# Designing a minibinder for an LPP20 family lipoprotein

The target is an LPP20 family lipoprotein from *Hydrogenimonas*, possibly a single domain of it.

Target sequence: MIYRHGLTILAAGVLLFTGCSSKNPDPDQLKSECTIGGQEAPRWVCGLHHDDRYYAAVGTAKVGKLGFGFARKEALADARANLAQQVALDVKARTTQFARSTGVGDDETVERVVENVSKQVARVTLHDSQQEAYWENPADGSIYLLVKVDRDKVDETAKQAIVSSYRNDEALWQQFQAKQALKALDEEFPGKR

Starting minibinder: QEYSLDDLSDEEIEEFYIEFLLELLEENGLQGLYEYVKMSEEEQQAAFEAFFQRKMREREAQQ

Folding the sequences together gives this model.
């Protein structure tokens, strides 16, 4: 695979928050804190879309020669890729914490489990994520899409992938049961909130 | 043979995009998705186009 250096997501996100001043804004200014290229945008375009029930991510594309319909598909793909990356990194951290807290498996085993689980939640996220909103910037024709996936679905997928990964080896499965790892797993991936 | 996206429904194009992202994930893991997101729009379009053309050739060969 041959790739050049790409733009960092963090840098782009920081630049998009130009309307998020620390001044004491009135309620209308709070609703319009997001400004893109001089245009007032919905807050979620600037990353202000937190909801405890969902993971969510924004994708973007410009309307070009192939028209609006194709640009929408590009933005949707970009959003899904961003979302799957975000979900998988979160689940990777939580799976690592679970493994560390229970001590089940050696480092090499944990690394394989974490990789397998993160890929499986990414796969499910790509399949199950749905468009929640869109916005078109009238100044330049950029399209922004918000996609989401249920946290309950992600947690259930992760738990099933973790159990499956340990159940495939008799010695690991006996350690999993002996250390009461299922309780720790339910605490790390509660699903229902 | 060069295949056209113009004959596909919106749903079919979306399905090709999901399949494309899944292939990136399966071949290169999370790094594959990260690198795709960091591509320019032209690079993203070229990558998807190459995938689409290859998949259409594969489907035709299986008929």
């Amino acid at each position: 695979m041959i790739y050049r250096h790409g733009l960092t997501i963090l840098a782009a996100g920081v630049l998009l928050f130009t309307g998020c001043s620390s001044k004491n804004p009135d309620p209308d200014q709070l609703k319009s804190e997001c400004t893109i290229g001089g245009q007032e945008a919905p807050r979620w375009v600037c990353g202000l879309h937190h909801d405890d029930r969902y993971y969510a991510a924004v994708g973007t594309a410009k309307v070009g020669k192939l028209g609006f319909g194709f640009a929408r598909k590009e933005a949707l793909a970009d959003a899904r890729a961003n979302l799957a990356q975000q979900v998988a990194l979160d689940v990777k951290a939580r799976t690592t914490q679970f493994a560390r807290s229970t001590g089940v498996g050696d480092d090499e085993t944990v690394e394989r489990v974490v990789e397998n689980v993160s890929k499986q939640v990414a796969r499910v996220t790509l399949h199950d994520s749905q468009q929640e909103a869109y916005w078109e910037n009238p100044a330049d024709g950029s399209i922004y899409l918000l996609v989401k996936v249920d946290r309950d679905k992600v947690d259930e997928t992760a738990k099933q992938a973790i159990v499956s990964s340990y159940r495939n080896d008799e010695a690991l499965w006996q350690q999993f049961q002996a250390k009461q790892a299922l309780k720790a797993l339910d605490e790390e991936f509660p699903g229902k909130r | 043979q060069e295949y056209s996206l113009d004959d596909l429904s919106d749903e079919e194009i979306e399905e090709f995009y999901i399949e494309f992202l899944l292939e990136l994930l399966e071949e290169n893991g999370l790094q594959g998705l990260y690198e795709y997101v960091k591509m320019s729009e032209e690079e993203q379009q070229a990558a998807f186009e190459a995938f689409f053309q290859r998949k259409m050739r594969e489907r035709e060969a299986q008929q």

Every structure and binding outcome below comes from computation, not measurement.

## 1. L21K/E35I

L21K/E35I is predicted to bind far worse than the starting design, which remains the incumbent. Leu21, in the binder's first helix, lies against target Ala77 and Leu126, whereas binder Glu35 has no lasting contact. The candidate cannot be placed reliably on the target. Burying a charged lysine in a nonpolar patch is the likelier cause, though neither mutation is tested alone.

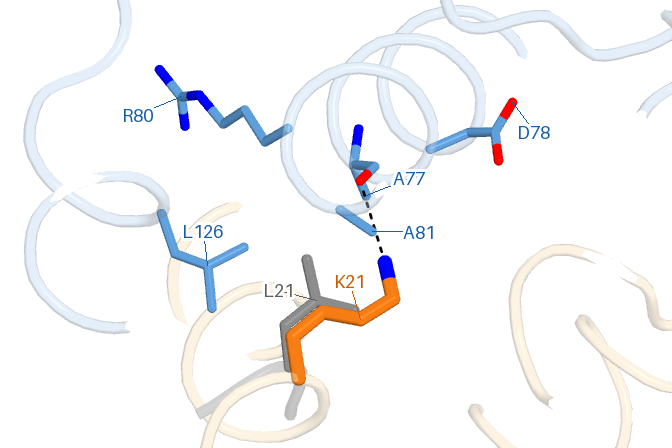
L21K near target Ala77, Ala81 and Leu126, with the old side chain gray, the new one orange and target residues blue. The close-ups each come from a single predicted structure, whose polar contacts are dashed; only those that persist from model to model count as bonds in the text.

## 2. L5V/V37I

L5V/V37I is predicted to strengthen binding and becomes the incumbent. Binder loop residue 5 still touches target Phe70. In the second helix, the longer Ile37 keeps target Ala81 and Asn82 and also reaches Gln85, while binder Glu26 gains a salt bridge to target Lys119. Fuller packing may help, but the credit belongs to the pair.

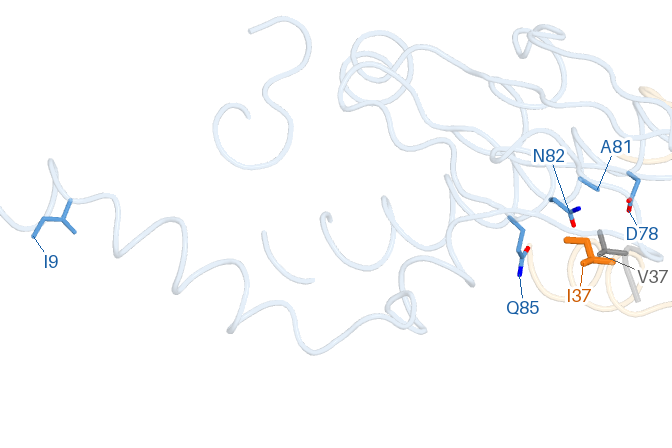
V37I beside target Ala81, Asn82 and Gln85.

## 3. E26N/Y36F

E26N/Y36F scores level with the incumbent and is set aside. Binder Asn26 replaces salt bridges to target Lys119 and Arg123 with a hydrogen bond to Arg123. Binder Phe36 meets target Ala81 as the tyrosine does. Neither the charge nor the hydroxyl appears essential.

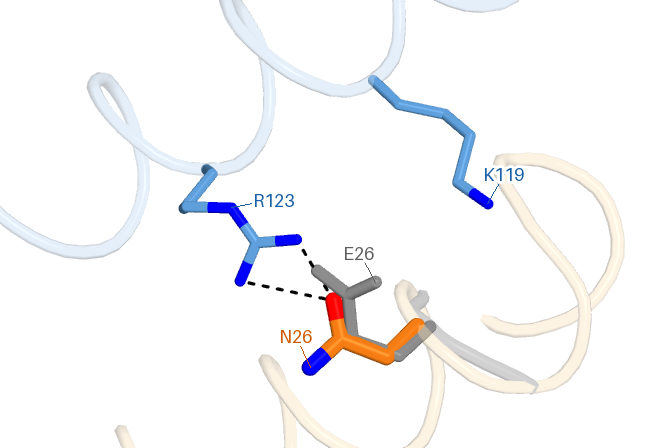
E26N with target Lys119 and Arg123.

## 4. Y17L/E41T/Q44R

Y17L/E41T/Q44R is expected to enhance affinity, and all three mutations are carried forward. Binder Leu17 retains target Phe70, Lys73 and Ala77 but leaves Glu74. In the binder's third helix, Thr41 gives up a hydrogen bond to the backbone of target Lys62, yet removes a negative charge close to Glu74.

Where binder Gln44 only grazes target Asp78, Arg44 forms a salt bridge with it, lies along Glu74 and hydrogen-bonds to the Thr60 backbone. A better charge match to this acidic patch is a plausible explanation, although no mutation is isolated.

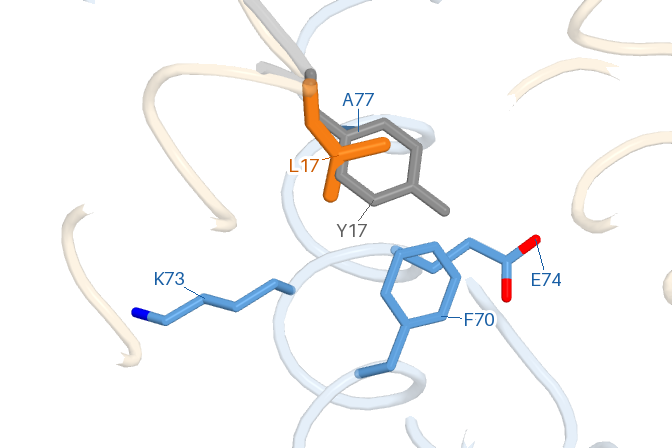
Y17L among target Phe70, Lys73, Glu74 and Ala77.

## 5. L30Y/Y34S/F48L

Predicted binding weakens sharply with L30Y/Y34S/F48L. Binder Tyr30 keeps target Ala88 and Leu89 and adds a hydrogen bond to Lys92, and binder Ser34 adds one to target Gln85. Binder Leu48 still meets target Phe70, but without an aromatic ring, and binder Leu17 loses Phe70. The new polar bonds may not repay poorer packing there.

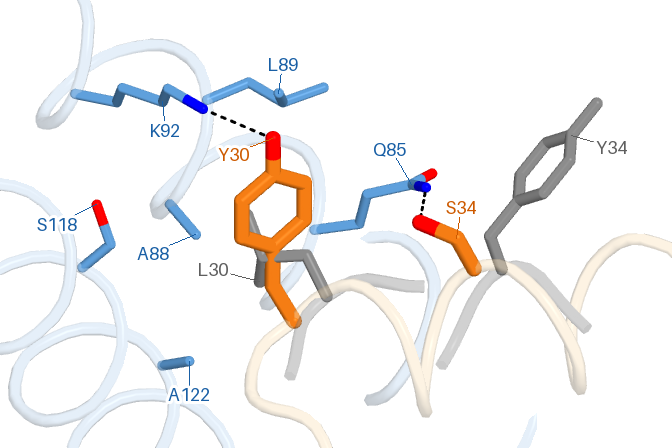
L30Y and Y34S near target Gln85, Ala88, Leu89 and Lys92.

## 6. L17I/L25W

L17I/L25W scores far below the incumbent. The β-branched binder Ile17 loses target Phe70. Binder Trp25 keeps target Ala122 but trades Arg123 for Ser118 and Lys119. Binder Glu14 also loses its salt bridge to target Lys73, suggesting that the altered shapes unsettle the first helix.

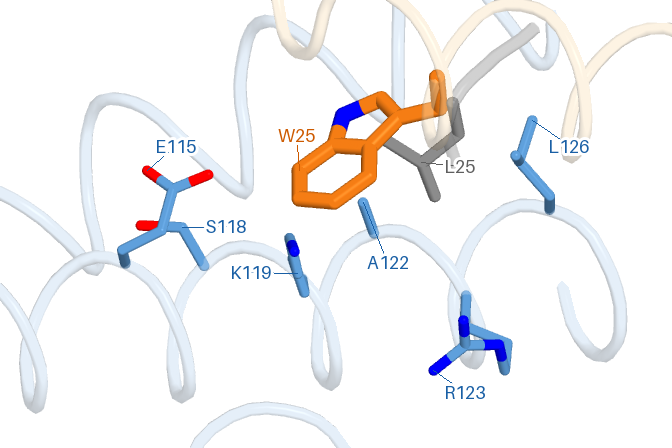
L25W beside target Ser118, Lys119, Ala122 and Arg123.

## 7. L22I/E26D

L22I/E26D leaves predicted binding essentially unchanged, so the incumbent stays. Binder Ile22 loses target Leu126 but holds Arg123 and His127. The shorter binder Asp26 preserves both the Arg123 salt bridge and a backbone hydrogen bond to target Lys119. This stretch seems to tolerate conservative changes.

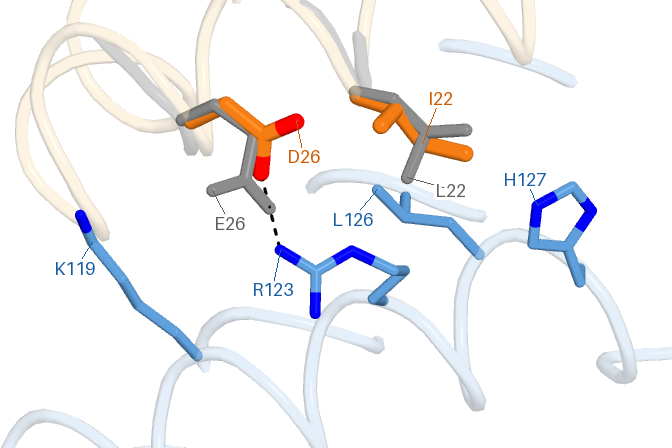
L22I and E26D facing target Lys119, Arg123, Leu126 and His127.

## 8. L30M/Q45E

L30M/Q45E is predicted to bind about as well as the incumbent and is not retained. The flexible binder Met30 keeps target Ala88, exchanging Leu89 for Gln85 and Ala122. Binder Glu45 loses glutamine's hydrogen bond to target Glu74, as a carboxylate normally cannot donate one. It still bonds to the target's loop backbone at Lys65 and Leu66, which may limit the cost.

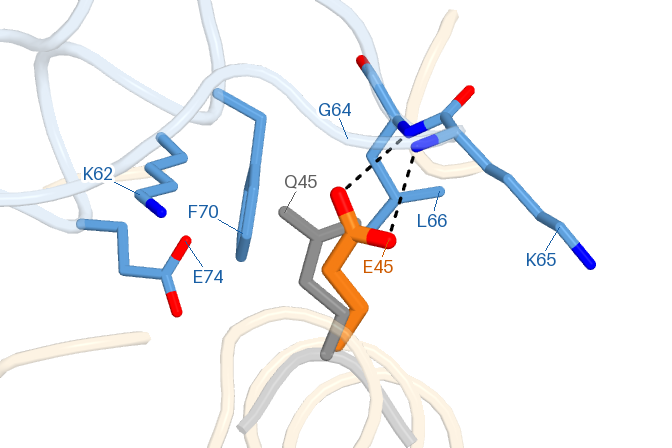
Q45E near target Lys65, Leu66, Phe70 and Glu74.

## 9. Y34E/I37L/T41Q

With Y34E/I37L/T41Q, expected affinity holds steady and the incumbent stands. Binder residue 34 only brushes target Gln85 either way, while binder Leu37 adds Gln85 to its contacts with Ala81 and Asn82. Binder Gln41 hydrogen-bonds to target Glu74 and the Lys62 backbone. Losses elsewhere, at target Phe70, Leu89 and His127, may offset these gains.

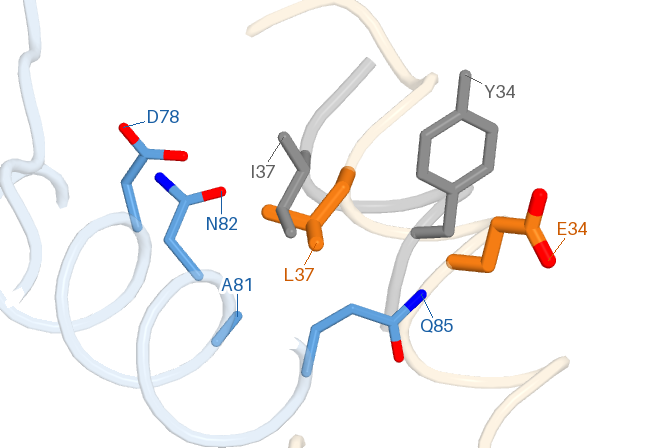
I37L and Y34E beside target Ala81, Asn82 and Gln85.

## 10. I13M/E26Q/L33Y

I13M/E26Q/L33Y is predicted to bind much more weakly. Binder Met13 keeps target Phe70 and Lys73. Binder Gln26 loses the backbone bond to target Lys119 and reduces the Arg123 salt bridge to a hydrogen bond, though neutral asparagine is tolerated in candidate 3. Binder Tyr33 presses against target Ala81 and Ala84, which leucine only skims, and binder Leu21 loses Ala81. The ring may be crowding this shallow surface.

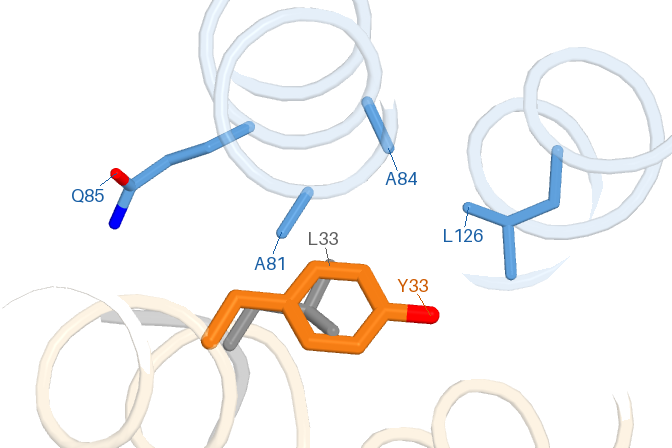
L33Y against target Ala81, Ala84 and Gln85.

## 11. D10Y/L17Q/T41A

D10Y/L17Q/T41A is expected to reduce affinity. Binder Tyr10 adds target Gly69 but removes a negative charge beside Lys73. Binder Gln17 keeps only target Ala77, losing Phe70 and Lys73, and binder Ala41 has no lasting contact. Any of these changes could contribute.

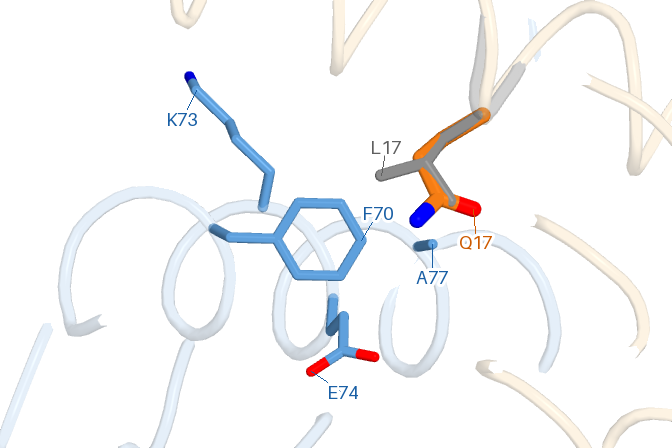
L17Q near target Phe70, Lys73, Glu74 and Ala77.

## 12. L17Q/L22I/Q45E

L17Q/L22I/Q45E scores on a par with the incumbent, which is kept. Binder Gln17 again lacks target Phe70, but here it holds Lys73 and Ala77 and hydrogen-bonds to Glu74. Binder Ile22 loses target Arg123, and binder Glu45 keeps its bonds to the target loop. Glutamine at position 17 is therefore unlikely to explain candidate 11 by itself.

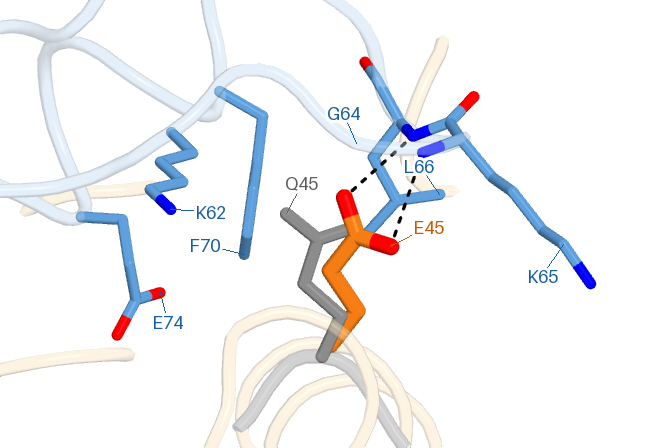
Q45E alongside target Gly64, Lys65, Leu66 and Glu74.

## 13. I13W/L21H/E26Q

I13W/L21H/E26Q is predicted to weaken binding severely, and no dependable bound structure emerges. In the incumbent, binder Ile13 meets target Phe70 and Lys73, binder Leu21 covers target Ala77, Ala81 and Leu126, and binder Glu26 pairs with target Arg123. As in candidate 1, a polar replacement for Leu21 is a natural suspect, though the bulky tryptophan could also interfere.

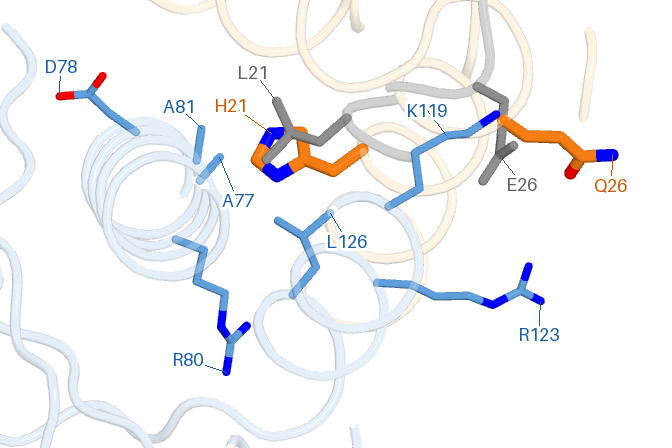
L21H and E26Q with target Ala77, Ala81, Lys119, Arg123 and Leu126.

## 14. Y34D/I37N/Q45L

Y34D/I37N/Q45L makes no clear difference to predicted binding and is not adopted. Binder Asp34 stays peripheral. Binder Asn37 replaces nonpolar packing with hydrogen bonds to target Asp78, Asn82 and Gln85. Binder Leu45 does the reverse, touching target Lys65 and Leu66 without hydrogen bonds. Either both sites accept both chemistries, or the effects cancel.

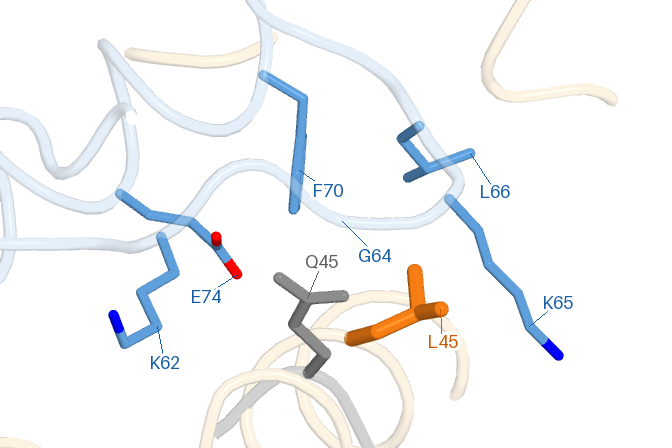
Q45L near target Lys65, Leu66, Phe70 and Glu74.

## 15. L33I/Q45E

L33I/Q45E scores about the same as the incumbent, which remains. Binder Ile33 rests on target Ala81 without displacing binder Leu21, so an aliphatic residue appears to fit. Binder Glu45 again loses its bond to target Glu74, whose new links to binder Tyr36 and Arg44 may compensate.

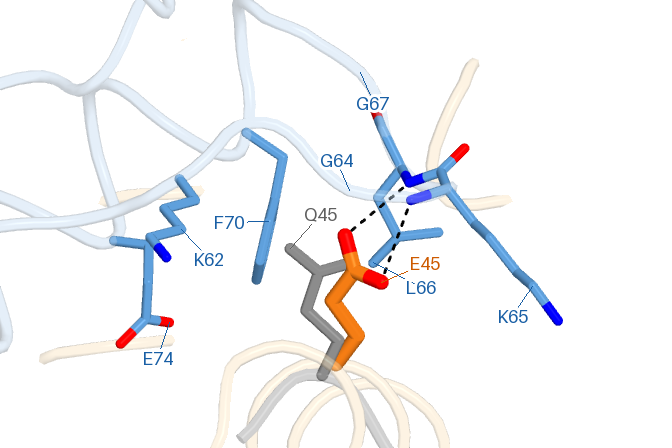
Q45E beside target Lys65, Leu66, Gly67 and Glu74.

## 16. L17M/L33Y

L17M/L33Y is predicted to bind worse. Binder Met17 keeps all of leucine's partners and adds target Glu74. Binder Tyr33 again occupies target Ala81 and Ala84, while binder Leu21 loses Ala81 and binder Leu22 loses target His127. The repetition of candidate 10's pattern points toward the tyrosine, without proving it responsible.

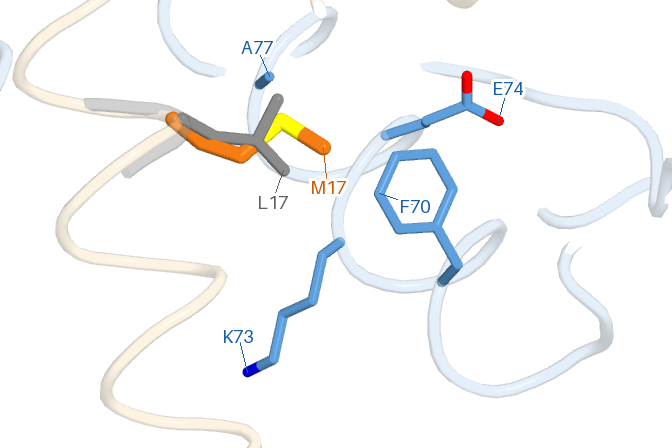
L17M among target Phe70, Lys73, Glu74 and Ala77.

## 17. I37L/T41V

I37L/T41V scores below the incumbent. Binder Leu37 reaches target Ala81, Asn82 and Gln85, just as in the evenly matched candidate 9. Binder Val41 lacks threonine's hydroxyl and its faint contacts with target Lys62, Gly64 and Glu74. Together with Ala41 in candidate 11, this hints at a preference for a polar residue, although such slight contacts explain little.

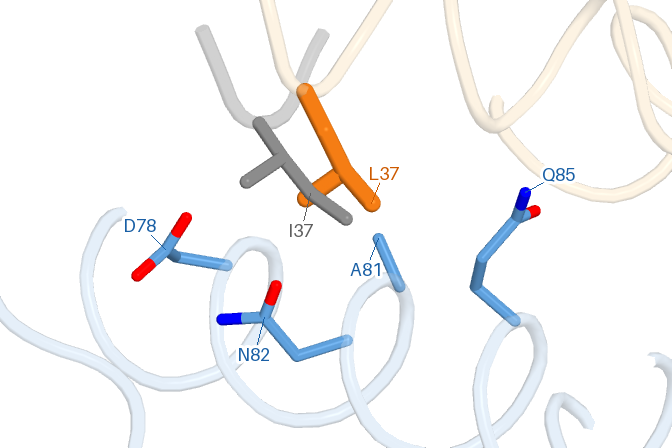
I37L with target Asp78, Ala81, Asn82 and Gln85.

## 18. L30E/L33Y/F48V

L30E/L33Y/F48V is expected to reduce affinity greatly. Binder Glu30 abandons target Ala88 and Leu89 and brings a negative charge close to Glu115. Binder Tyr33 is again at target Ala81, now hydrogen-bonding to its backbone, and binder Val48 offers target Phe70 a much smaller surface. Repulsion, crowding and thinner packing may all contribute.

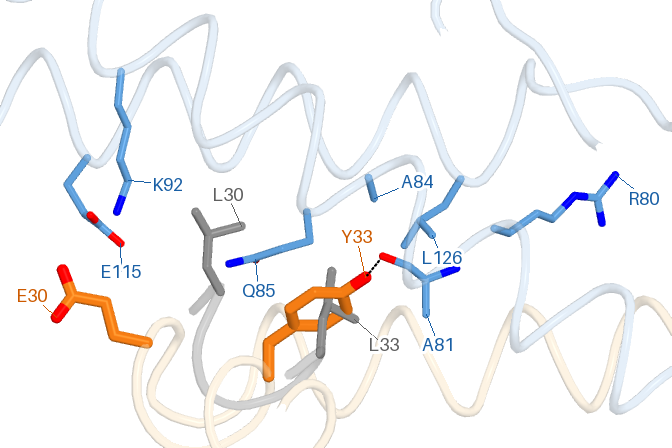
L33Y and L30E near target Ala81, Ala84, Lys92 and Glu115.

## The resulting design

The best design is candidate 4, carrying L5V/Y17L/V37I/E41T/Q44R. It is predicted to bind more tightly than the starting design, with a confidently modelled interface.

Final sequence: QEYSVDDLSDEEIEEFLIEFLLELLEENGLQGLYEYIKMSTEERQAAFEAFFQRKMREREAQQ

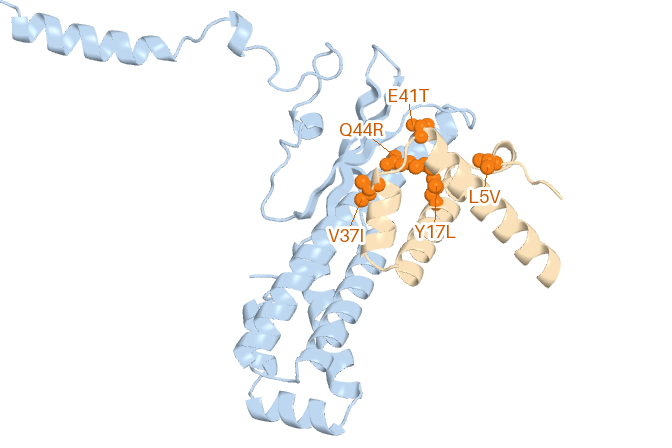
The final complex, with the target pale blue, the binder pale orange and side chains that differ from the start as orange spheres.

## What the target wants from a binder

Because mutations come in groups, preferences at single positions are inferences. The predictions favor an aliphatic face on the binder's first helix: Ile13 and Leu17 at target Phe70 and Lys73, Leu21 over Ala77, Ala81 and Leu126, and Leu22 and Leu25 around Arg123. They also favor binder Leu30 or Met30 at target Ala88, and binder Phe48 against target Phe70.

Around this core, the favored design matches charges. Binder Glu14 pairs with target Lys73 and Arg80, binder Glu26 with target Arg123, and binder Arg44 with target Asp78. A neutral polar residue appears to suit binder position 41, near target Glu74. Binder positions 37 and 45 make substantial contacts but tolerate varied chemistry, and position 26 accepts aspartate or asparagine.

The predictions argue against a polar or charged residue at binder position 21, large rings at 13, 25, 30 or 33, an acid at 30, small nonpolar residues at 41, and a smaller side chain at 48. Additional hydrogen bonds are not expected to make up for disturbing the nonpolar core.